# Residue replacements in a nanobody against a bacterial transcriptional regulator

The surface that the nanobody covered on this bacterial transcriptional regulator was built from helices and neighbouring loops. It offered exposed glutamates, a group of arginines, and nonpolar patches of leucine, valine and proline.

Target sequence: MTGQRTPTVDRGEQAERELGRLLEVGPFAEALRAAIRARGLGLERIRYRLRGRGTSLSLATLSHWQSGRCRPERPESLQALRYLEEILRVPDGSLRRLLGPPRSRGQYHQPAPPLG

Starting nanobody: EVQLVESGGGVVQPGGSLRLSCAASGFTGVVYPSYWYRQAAGIERELIAAIWRSGTTFYVDSVKGRFTISRDNSENTMYLQMNSLRAEDTGLYYCARDDMVEDPGSGDYDFYDSWGQGTLVTVSS

Predicted starting complex, target first:
Amino acid sequence: MTGQRTPTVDRGEQAERELGRLLEVGPFAEALRAAIRARGLGLERIRYRLRGRGTSLSLATLSHWQSGRCRPERPESLQALRYLEEILRVPDGSLRRLLGPPRSRGQYHQPAPPLG
Amino acid sequence: EVQLVESGGGVVQPGGSLRLSCAASGFTGVVYPSYWYRQAAGIERELIAAIWRSGTTFYVDSVKGRFTISRDNSENTMYLQMNSLRAEDTGLYYCARDDMVEDPGSGDYDFYDSWGQGTLVTVSS
């Protein structure tokens, strides 16, 4: 076997089979990980594409979102997530909606707080 | 180089149907994730449907139940069946596909975003 084969293609197909369900029901971390694997881009390539949209995200932050260690909460992180949905070729809002239940009617247009 | 050519757009009355086609030239035999986007005047292109390598399909809420994405891998062609068309479906429809390109320096892969020129759908009352 040459070193030219990419393992991301093989893992991508398995992630695709899970992604439809994960985008419907979450959790966010698993859906994000599946979306990244299905897309087949390395994390540095994702960061490069985010910078092309005027946004940056550290590799540590991307890793922590995928593991569930933390999740986007601040406006700049939520904007980065919006661009990430575009880069990963998933629908607008499909990952963001997994971040928590709708806020009560009296809430402003601010992002929902993390689920506790 | 892979080129994508959309066809099948036209003028249709509300409630009508259209079937869009997207043919890829210059490459066959590999199954890639494929997508339909649409662009209304003054708005950014939006993803409306996808079909992934596994055959799993996905639709945004505004078209779910009305549109069906499919592909024929033997013909390297993708389709969008659009039923129960509404005025808000008017726009330029693009197909897109991820074309895998090996990065020669690392032995890893990247993707070009391949796009067609679009086919116009007008739903007139």
């Amino acid at each position: 076997m040459t070193g030219q084969r990419t393992p991301t293609v093989d893992r991508g197909e398995q992630a695709e089979r899970e992604l439809g369900r994960l985008l419907e029901v979450g959790p966010f971390a698993e859906a994000l990980r599946a979306a990244i694997r299905a897309r087949g881009l390395g994390l540095e390539r994702i960061r490069y594409r985010l910078r092309g949209r005027g946004t940056s995200l550290s590799l540590a932050t991307l890793s922590h979102w995928q593991s569930g260690r933390c999740r986007p909460e601040r406006p700049e992180s939520l904007q980065a997530l919006r661009y990430l949905e575009e880069i990963l070729r998933v629908p607008d809002g499909s990952l963001r909606r997994l971040l928590g239940p709708p806020r009560s009617r009296g809430q402003y247009h601010q992002p929902a707080p993390p689920l506790g | 180089e892979v080129q994508l050519v959309e066809s099948g757009g036209g003028v249709v009355q509300p409630g009508g149907s259209l079937r869009l086609s997207c043919a890829a030239s210059g490459f066959t035999g590999v199954v890639y994730p494929s997508y339909w986007y649409r662009q209304a005047a003054g708005i950014e292109r939006e993803l409306i449907a996808a079909i992934w390598r596994s055959g799993t399909t996905f639709y945004v809420d505004s078209v779910k139940g009305r549109f069906t994405i499919s592909r024929d891998n033997s013909e390297n062609t993708m389709y969008l069946q659009m039923n129960s068309l509404r005025a808000e479906d008017t726009g330029l429809y693009y197909c897109a596909r991820d074309d895998m390109v090996e990065d020669p320096g690392s032995g890893d892969y990247d993707f070009y975003d391949s796009w067609g020129q679009g086919t116009l759908v007008t739903v007139s009352s």

All structures and effects on binding described here were computed, and none was measured. Residues are numbered sequentially along each chain, without an antibody numbering scheme. Each mutant was compared with the reference, the best design up to that point.

## Tyr35 to Asp

Replacing Tyr35 in CDR1 with Asp sent computed binding far down. The tyrosine had rested against target Arg89, and the mutant had no reliably predicted binding position. Although aspartate can pair with arginine, it was probably too short to stand in for the broad ring.

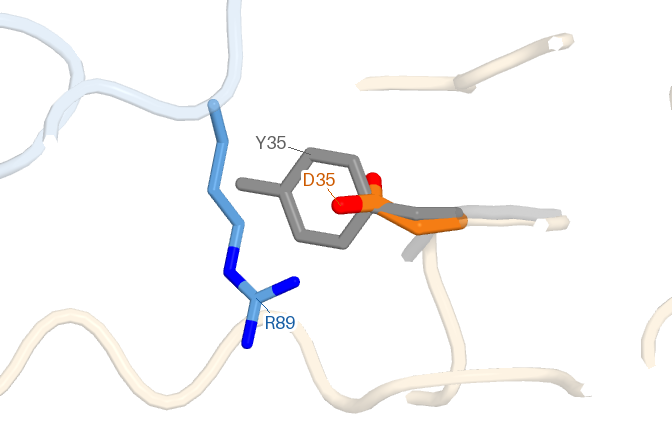
Tyr35 to Asp laid onto the reference pose beside target Arg89, with the old side chain gray, the new one orange and the target blue. Dashes in these pictures mark polar contacts in a single prediction; the description keeps to bonds found in a majority of the models.

## Trp52 to Tyr and Asp98 to Lys

The mutant combining Trp52 to Tyr and Asp98 to Lys ranked far worse. In the reference, Trp52 in CDR2 touched target Glu16 and Leu19, while Asp98 in CDR3 formed salt bridges with target Arg39 and Arg89. The mutant could not be placed with confidence. A lysine facing two arginines was a likely liability, but this pair could not separate the two effects.

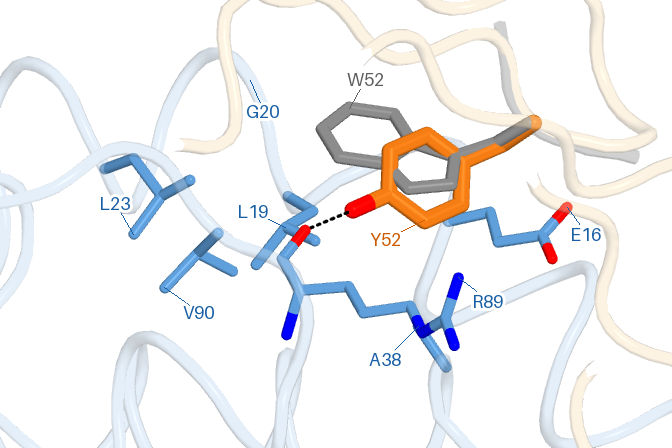
Trp52 to Tyr, with target residues including Glu16, Leu19 and Arg89.

## Tyr35 to Trp, Trp52 to His and Arg97 to Tyr

With Tyr35 to Trp, Trp52 to His and Arg97 to Tyr, the nanobody was predicted to bind far more weakly. The ring beside target Arg89 grew, the ring against target Leu19 shrank, and binder Arg97, which had only grazed Arg89, lost its charge. No dependable complex emerged to show which change mattered.

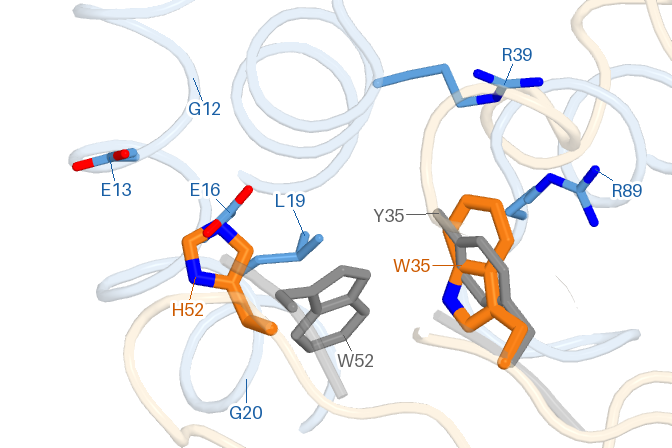
Trp52 to His and Tyr35 to Trp on the reference pose, with target Glu16, Leu19, Arg39 and Arg89.

## Tyr35, Tyr109 and Phe111 to His

Changing Tyr35, Tyr109 and Phe111 all to His lowered computed binding sharply. Tyr35 had lain against target Arg89, Tyr109 against target Thr6, and Phe111 against target Gly40 and Leu41. The mutant's placement was uncertain. Histidine is smaller and more polar than these residues, so the three together may have given up too much nonpolar surface.

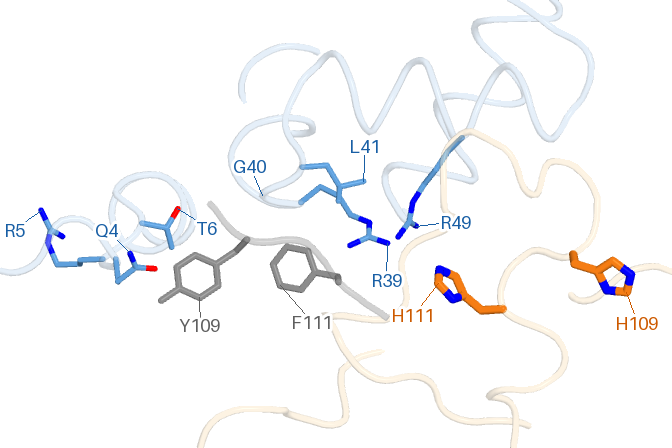
Phe111 to His and Tyr109 to His on the reference pose, with target Thr6, Gly40, Leu41 and Arg49.

## Asp113 to Tyr

The Asp113 to Tyr mutant ranked worse, leaving the starting design as the reference. This CDR3 aspartate had made salt bridges with target Arg39, Arg49 and Arg89. Tyrosine merely leaned on Arg89, and the nanobody shifted. Ring contact apparently did not repay the lost charge pairing.

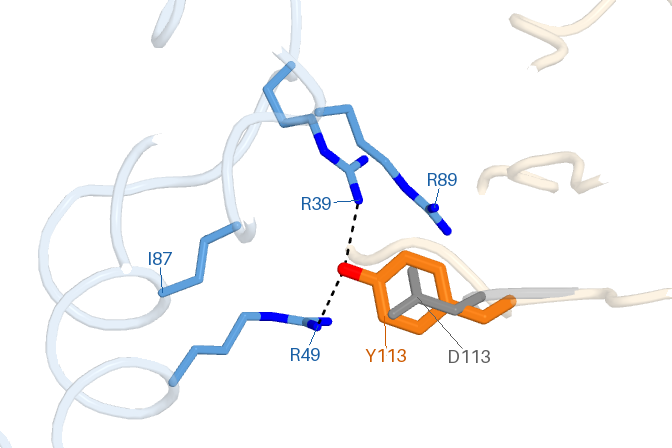
Asp113 to Tyr among target Arg39, Arg49, Ile87 and Arg89.

## Asp103 to Val

Computed binding went up when Asp103 in CDR3 became Val. The aspartate had no lasting contact with the target, and the valine only brushed target Arg45, so the contacts explained little of the gain. Val103 was carried forward in the new reference.

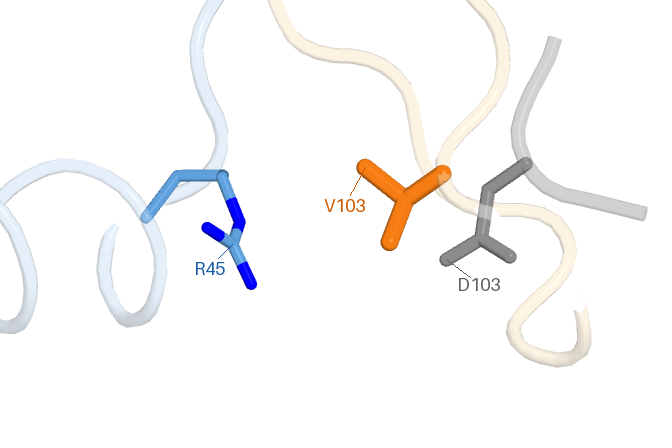
Asp103 to Val near target Arg45.

## Ser54 to Leu and Asp110 to Leu

Together, Ser54 to Leu and Asp110 to Leu brought computed binding down. In CDR2, Leu54 kept a backbone hydrogen bond to target Glu16 and lay against target Glu13, Glu16 and Arg17. Serine's other hydrogen bond to Glu16 vanished, although binder Thr56 gained bonds to that residue. In CDR3, Leu110 gave up salt bridges with target Arg45 and Arg49 and scarcely reached Arg45. The lost polar contacts plausibly outweighed the gains, and neither replacement was kept.

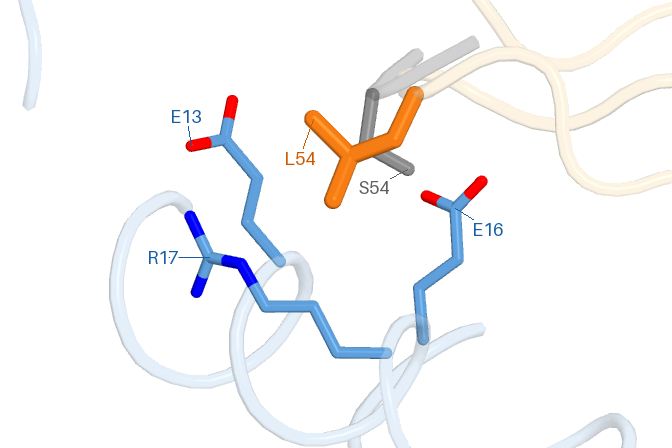
Ser54 to Leu beside target Glu13, Glu16 and Arg17.

## Trp52 to His and Asp110 to Met

Pairing Trp52 to His with Asp110 to Met gave a mutant that ranked far worse. It put a smaller ring where tryptophan had met target Glu16 and Leu19, and removed the charge that had paired with target Arg45 and Arg49. Its binding position was unresolved, and either loss could have been responsible.

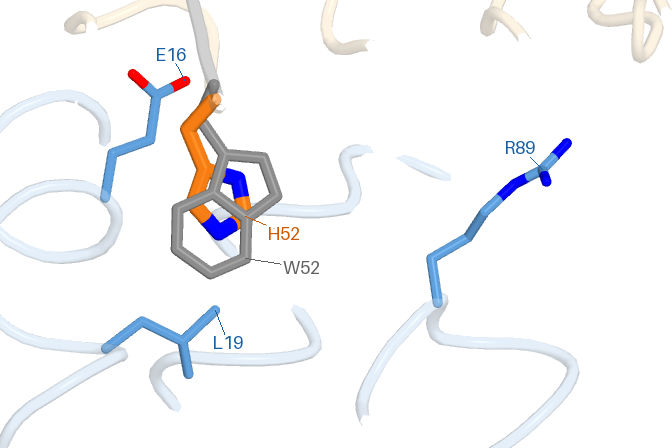
Trp52 to His with target Glu16, Leu19 and Arg89.

## Arg53 to Ser and Asp113 to Arg

The mutant carrying Arg53 to Ser and Asp113 to Arg was predicted to bind much more weakly. Arg53 had formed a salt bridge with target Glu16, and Asp113 had paired with target Arg49 and Arg89. No trustworthy arrangement was found. Repulsion between Arg113 and the target's arginines was a reasonable suspect, though its effect was not isolated.

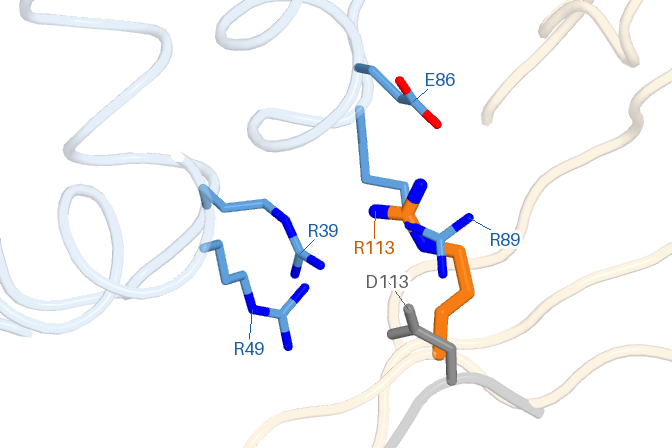
Asp113 to Arg on the reference pose, with target Arg39, Arg49, Glu86 and Arg89.

## Trp52 to Tyr

On its own, Trp52 to Tyr ranked better and joined Val103 in the reference. Tyrosine stayed against target Glu16 and touched target Ala38 in place of Leu19. Elsewhere, binder Tyr37 lost its hydrogen bond to target Arg89, and Asp110 its salt bridge with target Arg49, so the contacts did not readily account for the gain. The result did suggest that Lys98 had caused the earlier double mutant's fall, although that mutant lacked Val103.

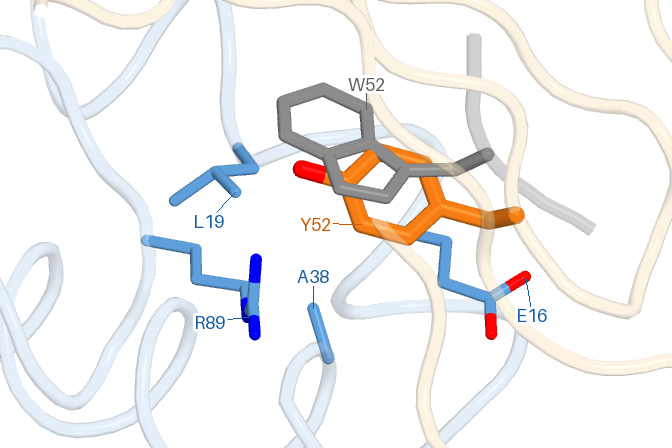
Trp52 to Tyr beside target Glu16, Leu19, Ala38 and Arg89.

## Arg53 to His and Asp113 to Tyr

Arg53 to His combined with Asp113 to Tyr drove computed binding far down, and left the complex poorly defined. By now Arg53 made only glancing contact with target Glu16, whereas Asp113 bridged target Arg39, Arg49 and Arg89. Tyr113 had already ranked worse alone, so it probably contributed, while the histidine's share remained unknown.

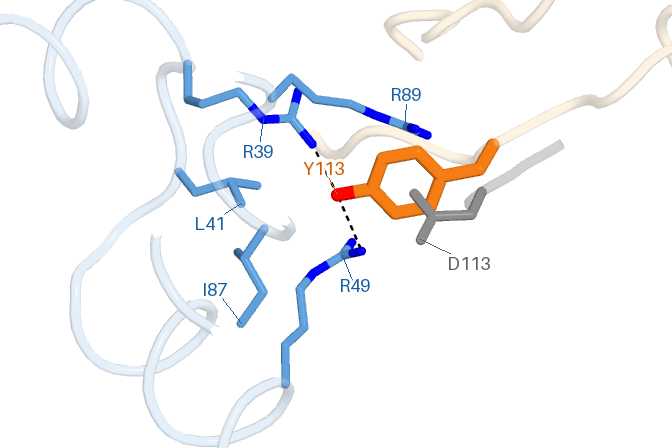
Asp113 to Tyr with target Arg39, Leu41, Arg49 and Arg89.

## Tyr52 to Asp

Turning Tyr52 into Asp made the design rank far worse. The ring that had met target Glu16 and Ala38 was gone, and the nanobody could not be positioned reliably. A short acid probably both left a gap and repelled Glu16.

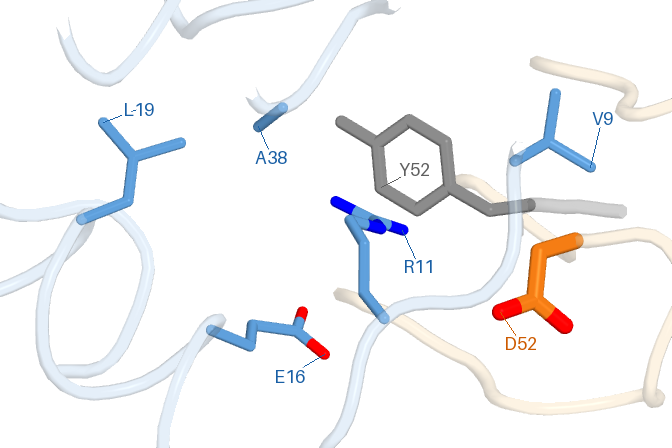
Tyr52 to Asp, with target residues including Glu16, Leu19 and Ala38.

## Thr56 to Val and Glu102 to Tyr

With Thr56 to Val and Glu102 to Tyr, the nanobody was predicted to bind more tightly, and both replacements entered the reference. Threonine had touched target Glu16, and valine reached target Arg17 as well. Valine has a methyl in place of threonine's hydroxyl, which may suit the carbon stems of those side chains. Binder Tyr37 also regained its hydrogen bond to target Arg89. Position 102 had no persistent target contact in either form, but an indirect contribution could not be excluded.

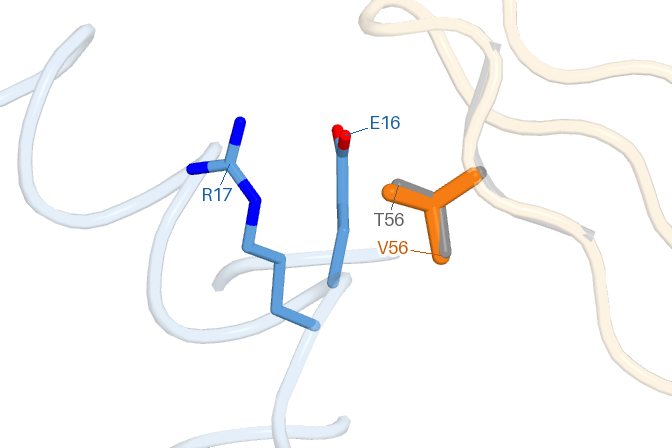
Thr56 to Val beside target Glu16 and Arg17.

## Ser34 to Met, Phe58 to Ala and Asp113 to Glu

The combination of Ser34 to Met, Phe58 to Ala and Asp113 to Glu raised computed binding and became the reference. Position 34 made no stable target contact before or after. Ala58 retained contact with target Pro91 but lost the ring's reach to target Gly20 and Leu23. Glu113 preserved the negative charge, though it paired only with target Arg49.

The nanobody also moved. Its Asp61 left the like-charged target Glu24 and its Leu47 gained contact with target Arg89, while Tyr52 left target Ala38 and Glu46 came against the like-charged target Asp92. The gain may have reflected this overall resettling, and no single replacement could be credited.

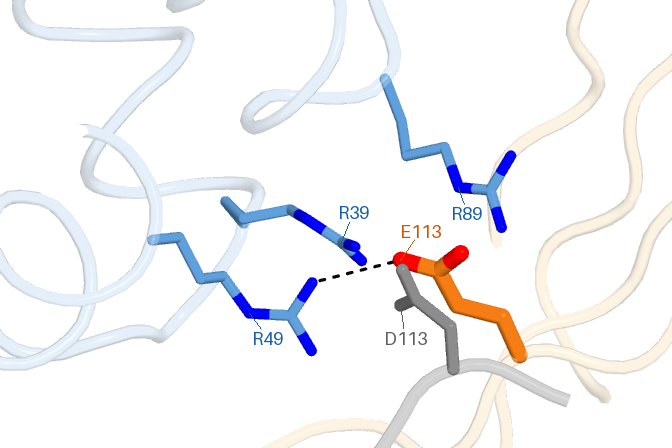
Asp113 to Glu among target Arg39, Arg49 and Arg89.

## Asp98 to Tyr

Replacing Asp98 with Tyr made computed binding go down steeply. Salt bridges with target Arg39 and Arg89 gave way to a hydrogen bond and packing with Arg39 alone. Binder Asp110 and Phe111 also lost their bonds to target Arg49. New contacts, including a salt bridge from binder Asp108 to target Arg45, evidently did not compensate. Like the lysine mutant, this one pointed to a need for negative charge at position 98.

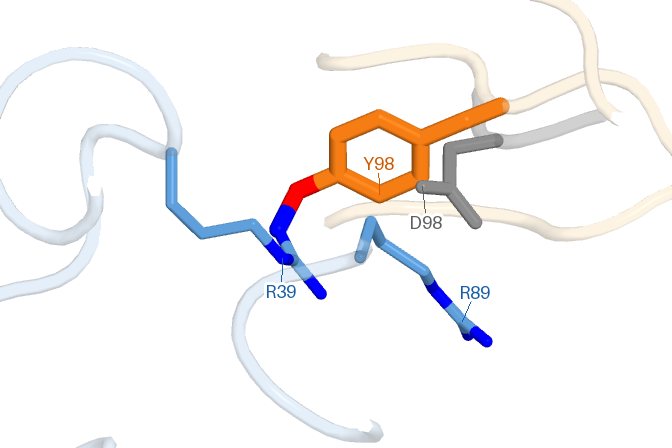
Asp98 to Tyr with target Arg39 and Arg89.

## Val56 to Lys

The Val56 to Lys mutant ranked far worse and was not kept. Valine had fitted against target Glu16 and Arg17, whereas lysine lay against target Gly20. Further away, binder Glu46 lost contact with target Asp92, Asp61 with target Arg97, and Asp110 its salt bridge with target Arg49. The long, charged side chain may have fitted poorly near Arg17 and disturbed the wider interface.

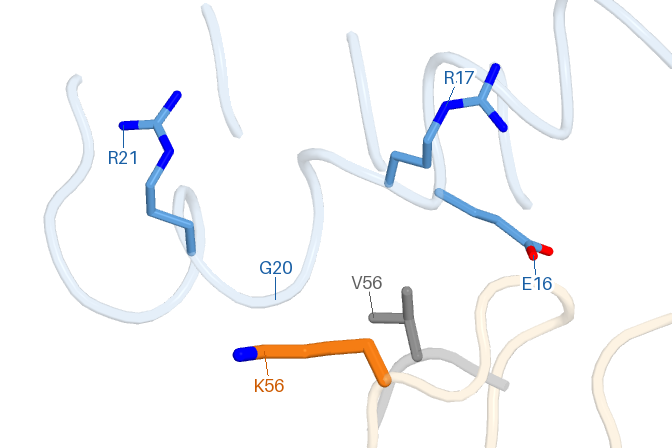
Val56 to Lys with target Glu16, Arg17, Gly20 and Arg21.

## The final design and what the target wants

The best design ranked far better than the start and had a confidently predicted interface. It carried Ser34 to Met, Trp52 to Tyr, Thr56 to Val, Phe58 to Ala, Glu102 to Tyr, Asp103 to Val and Asp113 to Glu.

Final nanobody: EVQLVESGGGVVQPGGSLRLSCAASGFTGVVYPMYWYRQAAGIERELIAAIYRSGVTAYVDSVKGRFTISRDNSENTMYLQMNSLRAEDTGLYYCARDDMVYVPGSGDYDFYESWGQGTLVTVSS

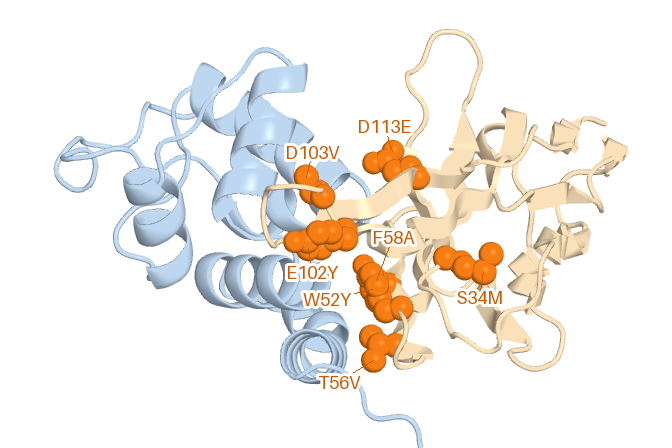
The whole final complex, with the target pale blue, the nanobody pale orange and side chains that differ from the start as orange spheres.

The predictions favored acids at binder positions 98, 110 and 113, facing target Arg39, Arg45, Arg49 and Arg89. Single replacements supported this at 98 and 113, while position 110 was changed only in combinations. Around these charges, the best design kept Tyr35 and Tyr37 at target Arg89, Phe111 against target Arg39 and Leu41, and framework Leu47 against the target loop around Pro91. Framework Asp61 and Lys64 paired with target Arg97 and Glu24, respectively.

Opposite target Glu16, the predictions favored tyrosine at binder position 52, a hydrogen-bonding serine at 54 and a compact, nonpolar valine at 56, and they did not require a ring at 58. They argued against aspartate at 35 or 52, lysine at 56, and removing or reversing the negative charges that met the target's arginines.